User: The target is a putative phosphatase protein from Alphaproteobacteria.

Target sequence: MTPEYPESPSTRVPKWRGRPQGAGLSHTGHVRKRNEDAILIDPTGVLWAVADGMGGYGHGDVAAGLVIEHLALLPHEPISSADLVGALEAANSAIRRWATSADVAQMGATVVAALLQGSALSLAWAGDSRAYRWRDRELLQLTRDHSVVQELLDDGRLSPAAAWQHPQAHVVTRAIGASDHLVVETAEVSLYPGDVLILCSDGLTDCVADAEIAALTNALSTPAATCQRLIDAALDNGAPDNVSVIVVQIDGAAIS

Starting nanobody: QVQLQESGGGLVQPGGSLRLSCAASGFISGNYQMSWVRQAPGEGREWVSSIMSDSGSTYYADSVKGRFTIARDNVKNTLYLLMDSLKSDDTAVYYCARLDTVTGQFSWGQGTQVTVSS

The predicted pose of the binder on its target:
């Protein structure tokens, strides 16, 4: 007779009703000639990603596309944060091999990927694309930018007020495909009914301050309507870069 | 919602050729990326090739480069994979996939079996 192991009473994963409802929107912006962002809304409704491609001669769209393709290859069965990291490492290798065969010196993509299973959110990212949680009209950044500016902030060599206008505000320190040595950062977060998850490329956050993102977000609106408001805000502010956003509503209103 | 249906699979001898087709139907809008992905028995999915709808740019996995050609017919909304010099390692179910580059929605077909054996 095999004894049963008792479950720990101190570990509880919050439950939520129904599947999360998500939508995404990606726009070239007003200045760029090509959209090198890519976004993914998996058909099973549990995986979302934003990738921001970089590289000359249109190679950024190849890099972003390969990141999204490798995430989409994950099985429909339960997956883990280790599986997310593994998919991104495979994408890194694929981009490196493609760049070598095409004789391209540098190409890569940032990524932020979110997996929601039950109330447990797993995040994996490299670069300065971001995930936010909106709760009770407050926006919390869940990711940490892999950027020169963020390193200066962490070291105390730059104030938050000065970071917005820093000459190197757009310089990333990690990207998928940029080198053979990739370090993907991960986080685990619980989401509750009424929460809104936002994934975005830096095209949004460079144009629209966090306070405005929070004000434009509304748990009673459809995810698609919120995506459109966020994109429109970036466009109204000039949108010099590609702009991509995914909005996921936890236990949100029905969409018809 | 876009619906994808693959066809053209079958049994072929090593060194042989096949042409796979993927018909897209339903609501088709915006720019998109089309891909072929394969899965051998007991293996994970493997990306094979992609084509961008607007530029026509094509991309291939190292394992198939020089042997496979991806093409599309925008009038018929059909994606093709021309497979030459087939090897036993190419045995897999081949899936067509479509990514709407505006909304991020990703769709899979049902797959078509390719078997390469003597």
């Amino acid at each position: 007779m095999t004894p049963e192991y008792p479950e720990s009473p101190s570990t509880r994963v919050p439950k939520w009703r129904g599947r999360p409802q998500g939508a995404g929107l990606s726009h070239t912006g007003h200045v760029r000639k090509r959209n090198e962002d890519a976004i993914l809304i998996d058909p099973t409704g549990v995986l979302w990603a934003v990738a921001d491609g970089m590289g000359g001669y249109g190679h950024g769209d190849v890099a972003a596309g390969l990141v999204i393709e490798h995430l989409a290859l994950l099985p429909h069965e339960p997956i883990s944060s280790a599986d997310l990291v593994g998919a991104l490492e495979a994408a890194n290798s694929a981009i490196r091999r493609w760049a070598t065969s095409a004789d391209v010196a540098q190409m890569g993509a940032t990524v932020v990927a979110a997996l929601l299973q039950g109330s447990a959110l797993s995040l994996a990212w490299a670069g300065d694309s971001r995930a936010y949680r909106w709760r009770d009209r407050e926006l919390l950044q869940l990711t940490r930018d892999h950027s020169v500016v963020q390193e200066l902030l962490d070291d105390g060599r730059l104030s938050p007020a000065a970071a917005w206008q820093h000459p190197q505000a757009h310089v990333v320190t990690r990207a998928i495909g940029a080198s053979d040595h990739l370090v993907v950062e991960t986080a685990e977060v619980s989401l509750y009914p009424g929460d809104v998850l936002i994934l975005c490329s830096d095209g949004l956050t460079d144009c629209v301050a966090d306070a405005e993102i929070a004000a434009l977000t509304n748990a009673l609106s459809t995810p698609a309507a919120t995506c459109q408001r966020l994109i429109d805000a970036a466009l109204d502010n000039g949108a010099p870069d590609n702009v991509s956003v995914i909005v996921v509503q936890i236990d949100g209103a029905a969409i018809s | 919602q876009v619906q994808l249906q693959e066809s053209g699979g079958g049994l072929v001898q090593p060194g042989g050729s096949l042409r796979l087709s993927c018909a897209a139907s339903g609501f088709i809008s915006g720019n998109y990326q089309m891909s072929w992905v394969r899965q051998a028995p007991g293996e994970g999915r493997e990306w094979v090739s992609s084509i961008m709808s607007d530029s026509g740019s094509t991309y291939y996995a190292d394992s198939v480069k020089g042997r496979f050609t991806i093409a599309r017919d925008n009038v018929k909304n059909t994606l093709y994979l021309l497979m030459d010099s087939l090897k036993s390692d190419d045995t897999a179910v081949y899936y067509c996939a479509r990514l709407d580059t505006v909304t991020g929605q990703f769709s899979w077909g049902q797959g078509t079996q390719v078997t390469v054996s003597s």

All structures and binding effects here are computed predictions, not measurements.

Numbering sequentially along each chain, what does the nanobody mutation Q to L at position 33 do?

Advisor: The modelled interaction gets weaker. Q33, in CDR1, hydrogen-bonds to the target's E69. The variant cannot be placed reliably, but leucine's side chain cannot form that bond, which probably explains the loss.

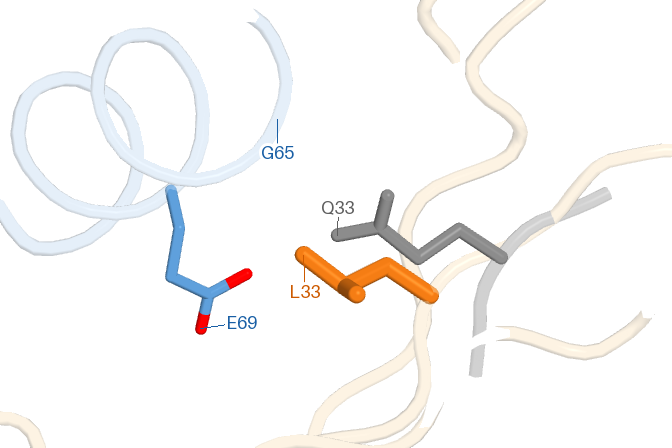
Q to L at position 33, with the old side chain gray, the new one orange, and target residues G65 and E69 blue. Each close-up shows one of several predicted models, with close polar atoms joined by dashes; the text counts only contacts that most of the models share.

User: What about V to L at position 102?

Advisor: Computed binding goes down. In CDR3, V102 forms a backbone hydrogen bond with the backbone of target S26. Leucine's contacts are uncertain, but beta-branched valine may better support the extended shape such pairing needs.

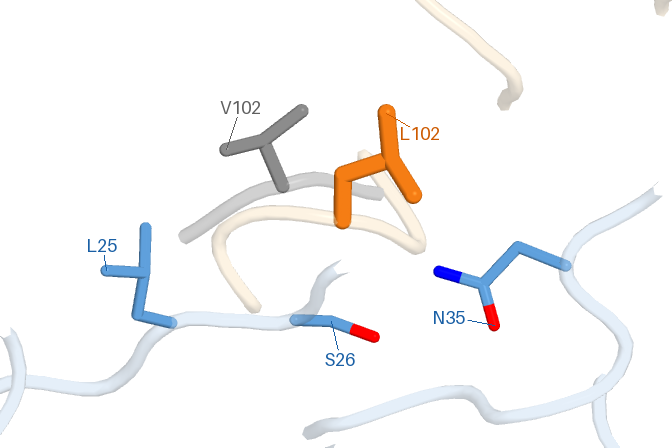
V to L at position 102, with target L25, S26 and N35.

User: And L to Y at position 99?

Advisor: This is predicted to impair binding. L99 in CDR3 rests against the target's hydrophobic I68. No dependable arrangement emerges for tyrosine, which may be too large or polar here.

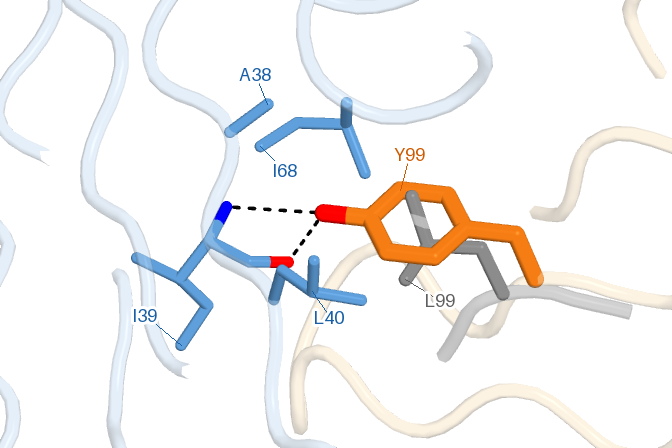
L to Y at position 99, with target L40 and I68.

User: How does G to R at position 104 fare?

Advisor: The modelled interaction weakens. G104 in CDR3 bonds backbone to backbone with target I41. Arginine's placement is unclear, but its bulk could obstruct that close approach.

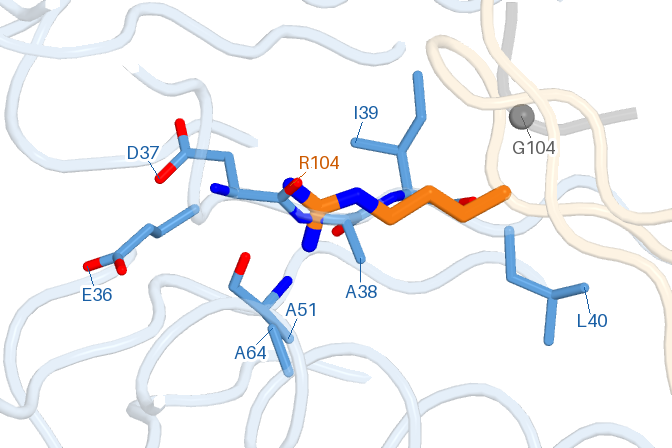
G to R at position 104, laid onto the earlier design's pose, with target E36, D37 and L40.

User: And G to F at position 104?

Advisor: Computed binding drops again. This variant also lacks a trustworthy pose, but an uncharged ring faring poorly suggests limited room beside target I41. The starting design remains the running best.

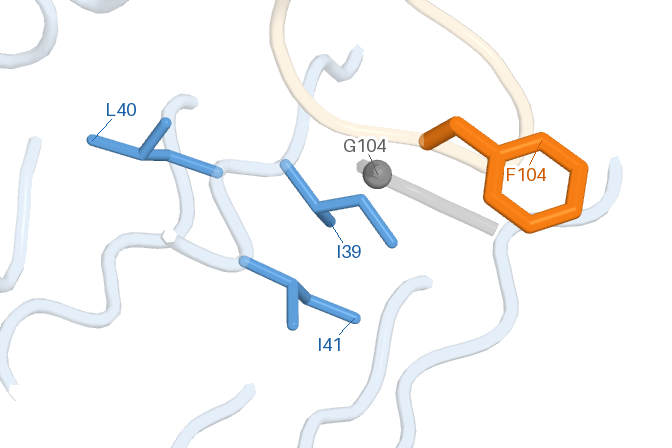
G to F at position 104, with target I39, L40 and I41.

User: The next round is Q to Y at position 105. What happens?

Advisor: It is predicted to improve binding and becomes the running best. This CDR3 glutamine only grazes target I41, whereas tyrosine packs against it. The ring's broad nonpolar face plausibly outweighs the lost contact between the nanobody's L99 and target I68.

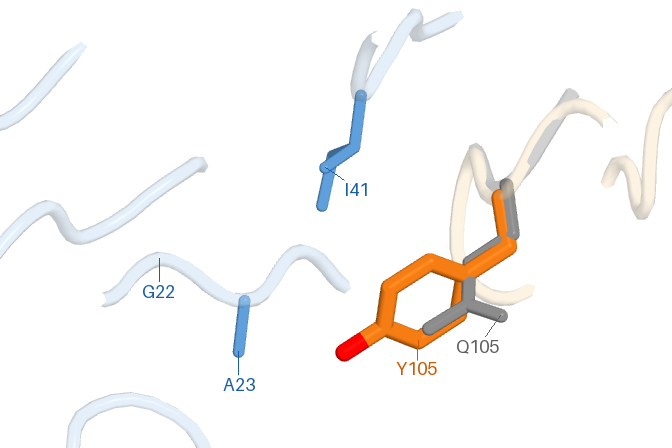
Q to Y at position 105, with target G22, A23 and I41.

User: On that background, what does D to E at position 54 do?

Advisor: Computed binding stays about level. D54 in CDR2 brushes target R34, while the longer glutamate brushes K33 and N35. The nanobody's S55 gains a hydrogen bond to target D61 without evident benefit, and D54 stays.

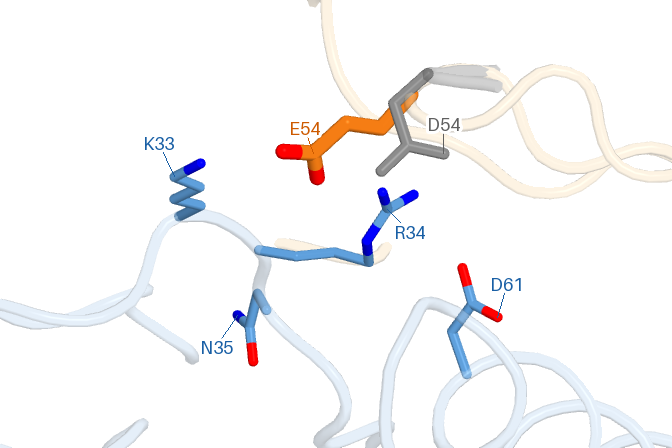
D to E at position 54, with target K33, R34, N35 and D61.

User: What about T to Y at position 101?

Advisor: The modelled interaction gets much weaker. T101 in CDR3 has only marginal contact with target S26, and the variant's geometry is unresolved, so contacts do not explain so large a loss. The loop may not accommodate a ring here.

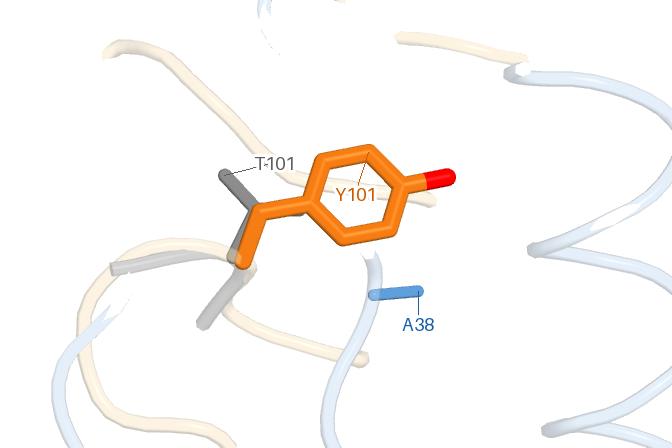
T to Y at position 101, with target A38.

User: And Y to M at position 105?

Advisor: Computed binding goes down, so Y105 stays. Methionine cannot be located with confidence, but its flexible chain may cover target I41 less effectively than a flat ring.

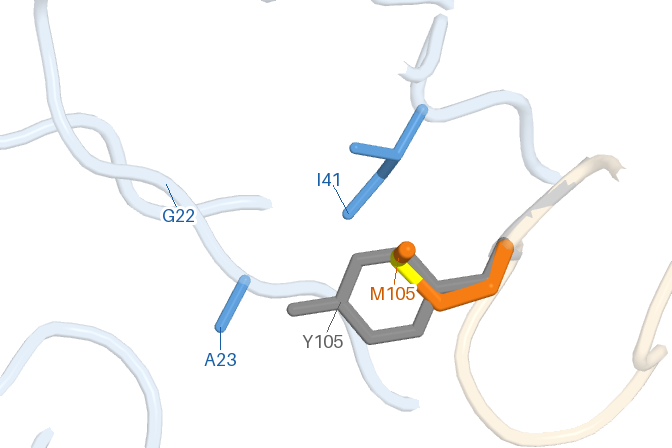
Y to M at position 105, with target G22, A23 and I41.

User: What comes of G to K at position 104?

Advisor: It is predicted to impair binding severely. Whether the backbone bond to target I41 survives is unknown, as the pose is unreliable. Like arginine and phenylalanine, lysine probably demands space or a backbone shape unavailable here.

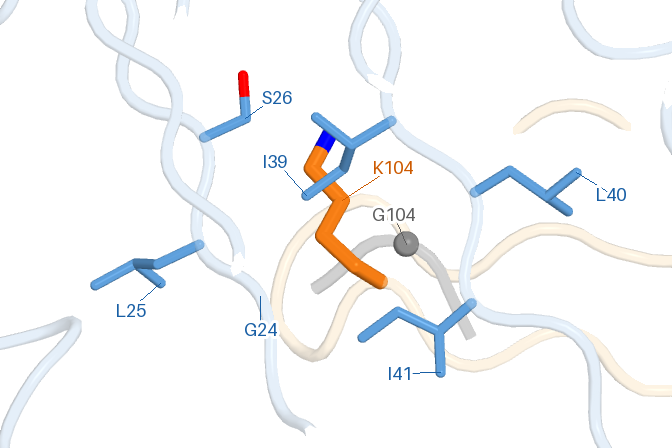
G to K at position 104, laid onto the earlier design's pose, with target G24, L25, I39 and I41.

User: How about V to H at position 102?

Advisor: The modelled interaction becomes weaker. Histidine's contacts are unsettled, but like leucine it lacks valine's beta branch, which may steady the backbone pairing with target S26.

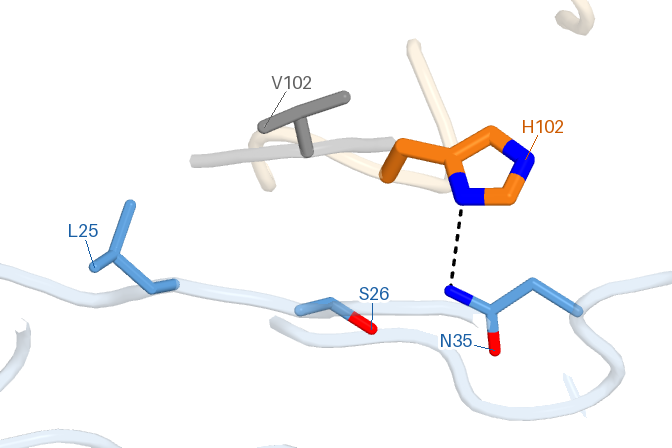
V to H at position 102, with target L25, S26 and N35.

User: And T to G at position 103?

Advisor: Computed binding falls sharply. T103 in CDR3 only skims target G24, L25, I39 and I41, which hardly accounts for that. The variant has no clear placement, and a second glycine beside the nanobody's G104 may leave the loop too flexible.

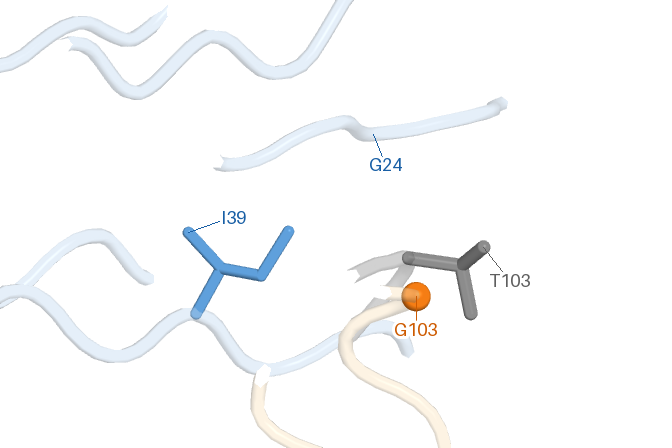
T to G at position 103, with target G24 and I39.

User: What does Y to F at position 59 do?

Advisor: The mutation is predicted to impair binding. Y59 in CDR2 lies against target V62 and W98. Phenylalanine keeps the ring, implying that the hydroxyl matters, though neither the old contacts nor the uncertain new pose shows why.

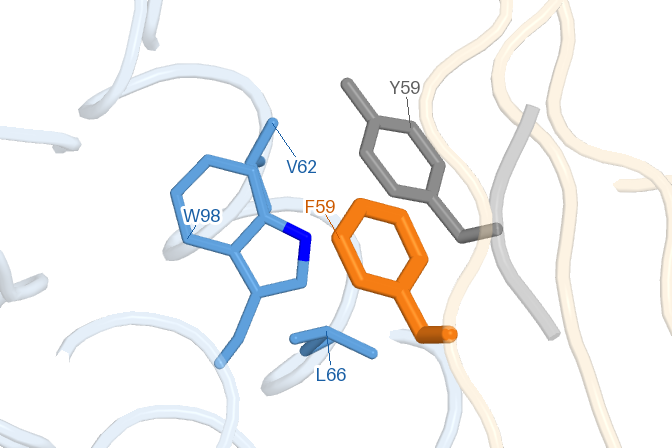
Y to F at position 59, with target V62, L66 and W98.

User: How does F to R at position 106 fare?

Advisor: The modelled interaction gets stronger, and R106 joins Y105 in the running best. F106 in CDR3 packs against target L40 and A72. Arginine keeps both contacts and adds a salt bridge to target E69, the likely source of the gain. The framework's W47 also picks up target L73.

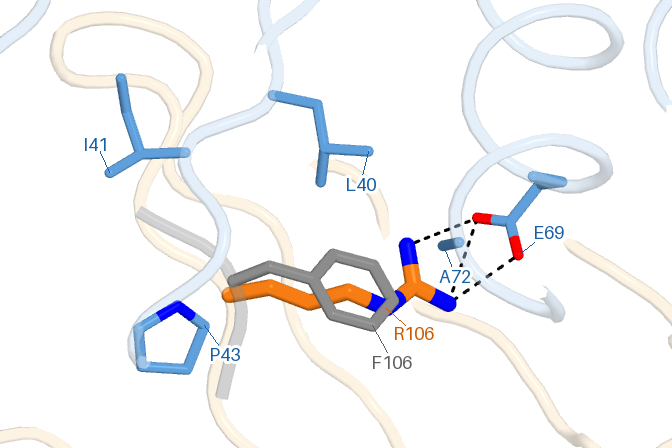
F to R at position 106, with target L40, E69 and A72.

User: What about Y to S at position 32?

Advisor: Computed binding goes up, so S32 is carried forward. Neither residue at this CDR1 position holds a steady target contact, suggesting an indirect effect, perhaps through loop shape. The nanobody's R45 gains packing against target L73 and its R106 gains a backbone bond with target I41, while its D62 stops packing against target R97.

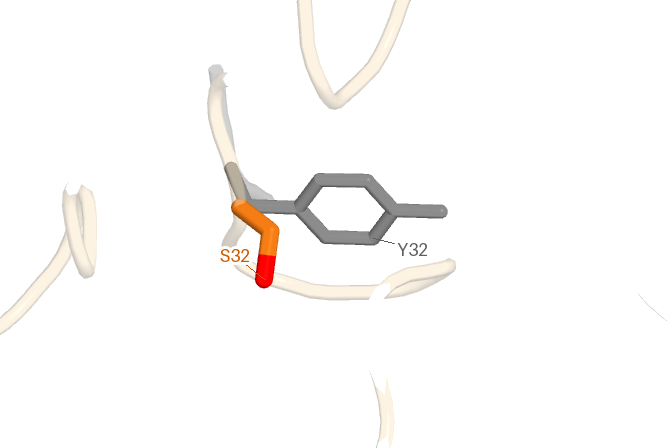
Y to S at position 32, with no target residue close enough to draw.

User: And D to E at position 54 on this background?

Advisor: The modelled interaction is essentially unchanged, so D54 stays. Neither acid engages the target steadily. Elsewhere, the nanobody's S55 hydrogen-bonds to target D61 and its D62 regains target R97, but the R45 packing and R106 backbone bond from the previous round disappear. These shifts may cancel out.

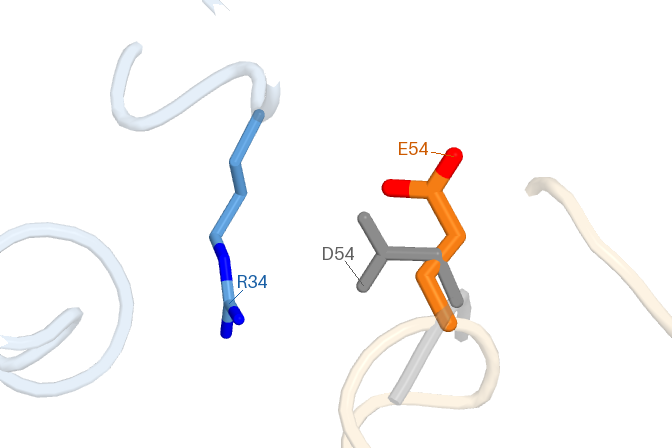
D to E at position 54, with target R34.

User: Which design ranks highest overall, and what does this target want?

Advisor: The best combines Y to S at position 32, Q to Y at position 105 and F to R at position 106. Its modelled interaction is far stronger than the starting design's.

Its sequence: QVQLQESGGGLVQPGGSLRLSCAASGFISGNSQMSWVRQAPGEGREWVSSIMSDSGSTYYADSVKGRFTIARDNVKNTLYLLMDSLKSDDTAVYYCARLDTVTGYRSWGQGTQVTVSS

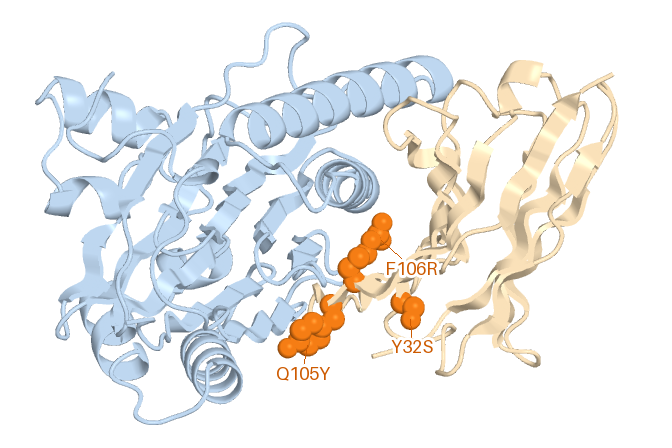
The whole final complex, with the target pale blue, the nanobody pale orange and side chains that differ from the start as orange spheres.

The predictions favor a CDR3 whose backbone pairs with target S26 through V102, and with target I41 through G104 and R106. They prefer tyrosine at 105, which in this design covers target I41 and hydrogen-bonds to the backbone of target G22. Around target E69, they favor hydrogen-bonding Q33 and S35, plus an arginine at 106 that combines positive charge with packing against target L40 and P43.

Nonpolar surfaces carry much of the remaining modelled interface. The nanobody's V37, R45, W47, L99 and W108 meet the target's helical stretch from L66 to L73, while its M52 and Y59 cover target V62.

The predictions argue against bulky residues at nanobody position 104, tyrosine at 99 or 101, glycine at 103, and leucine or histidine at 102. They also disfavor leucine at 33, methionine in place of Y105, and removing the hydroxyl of Y59.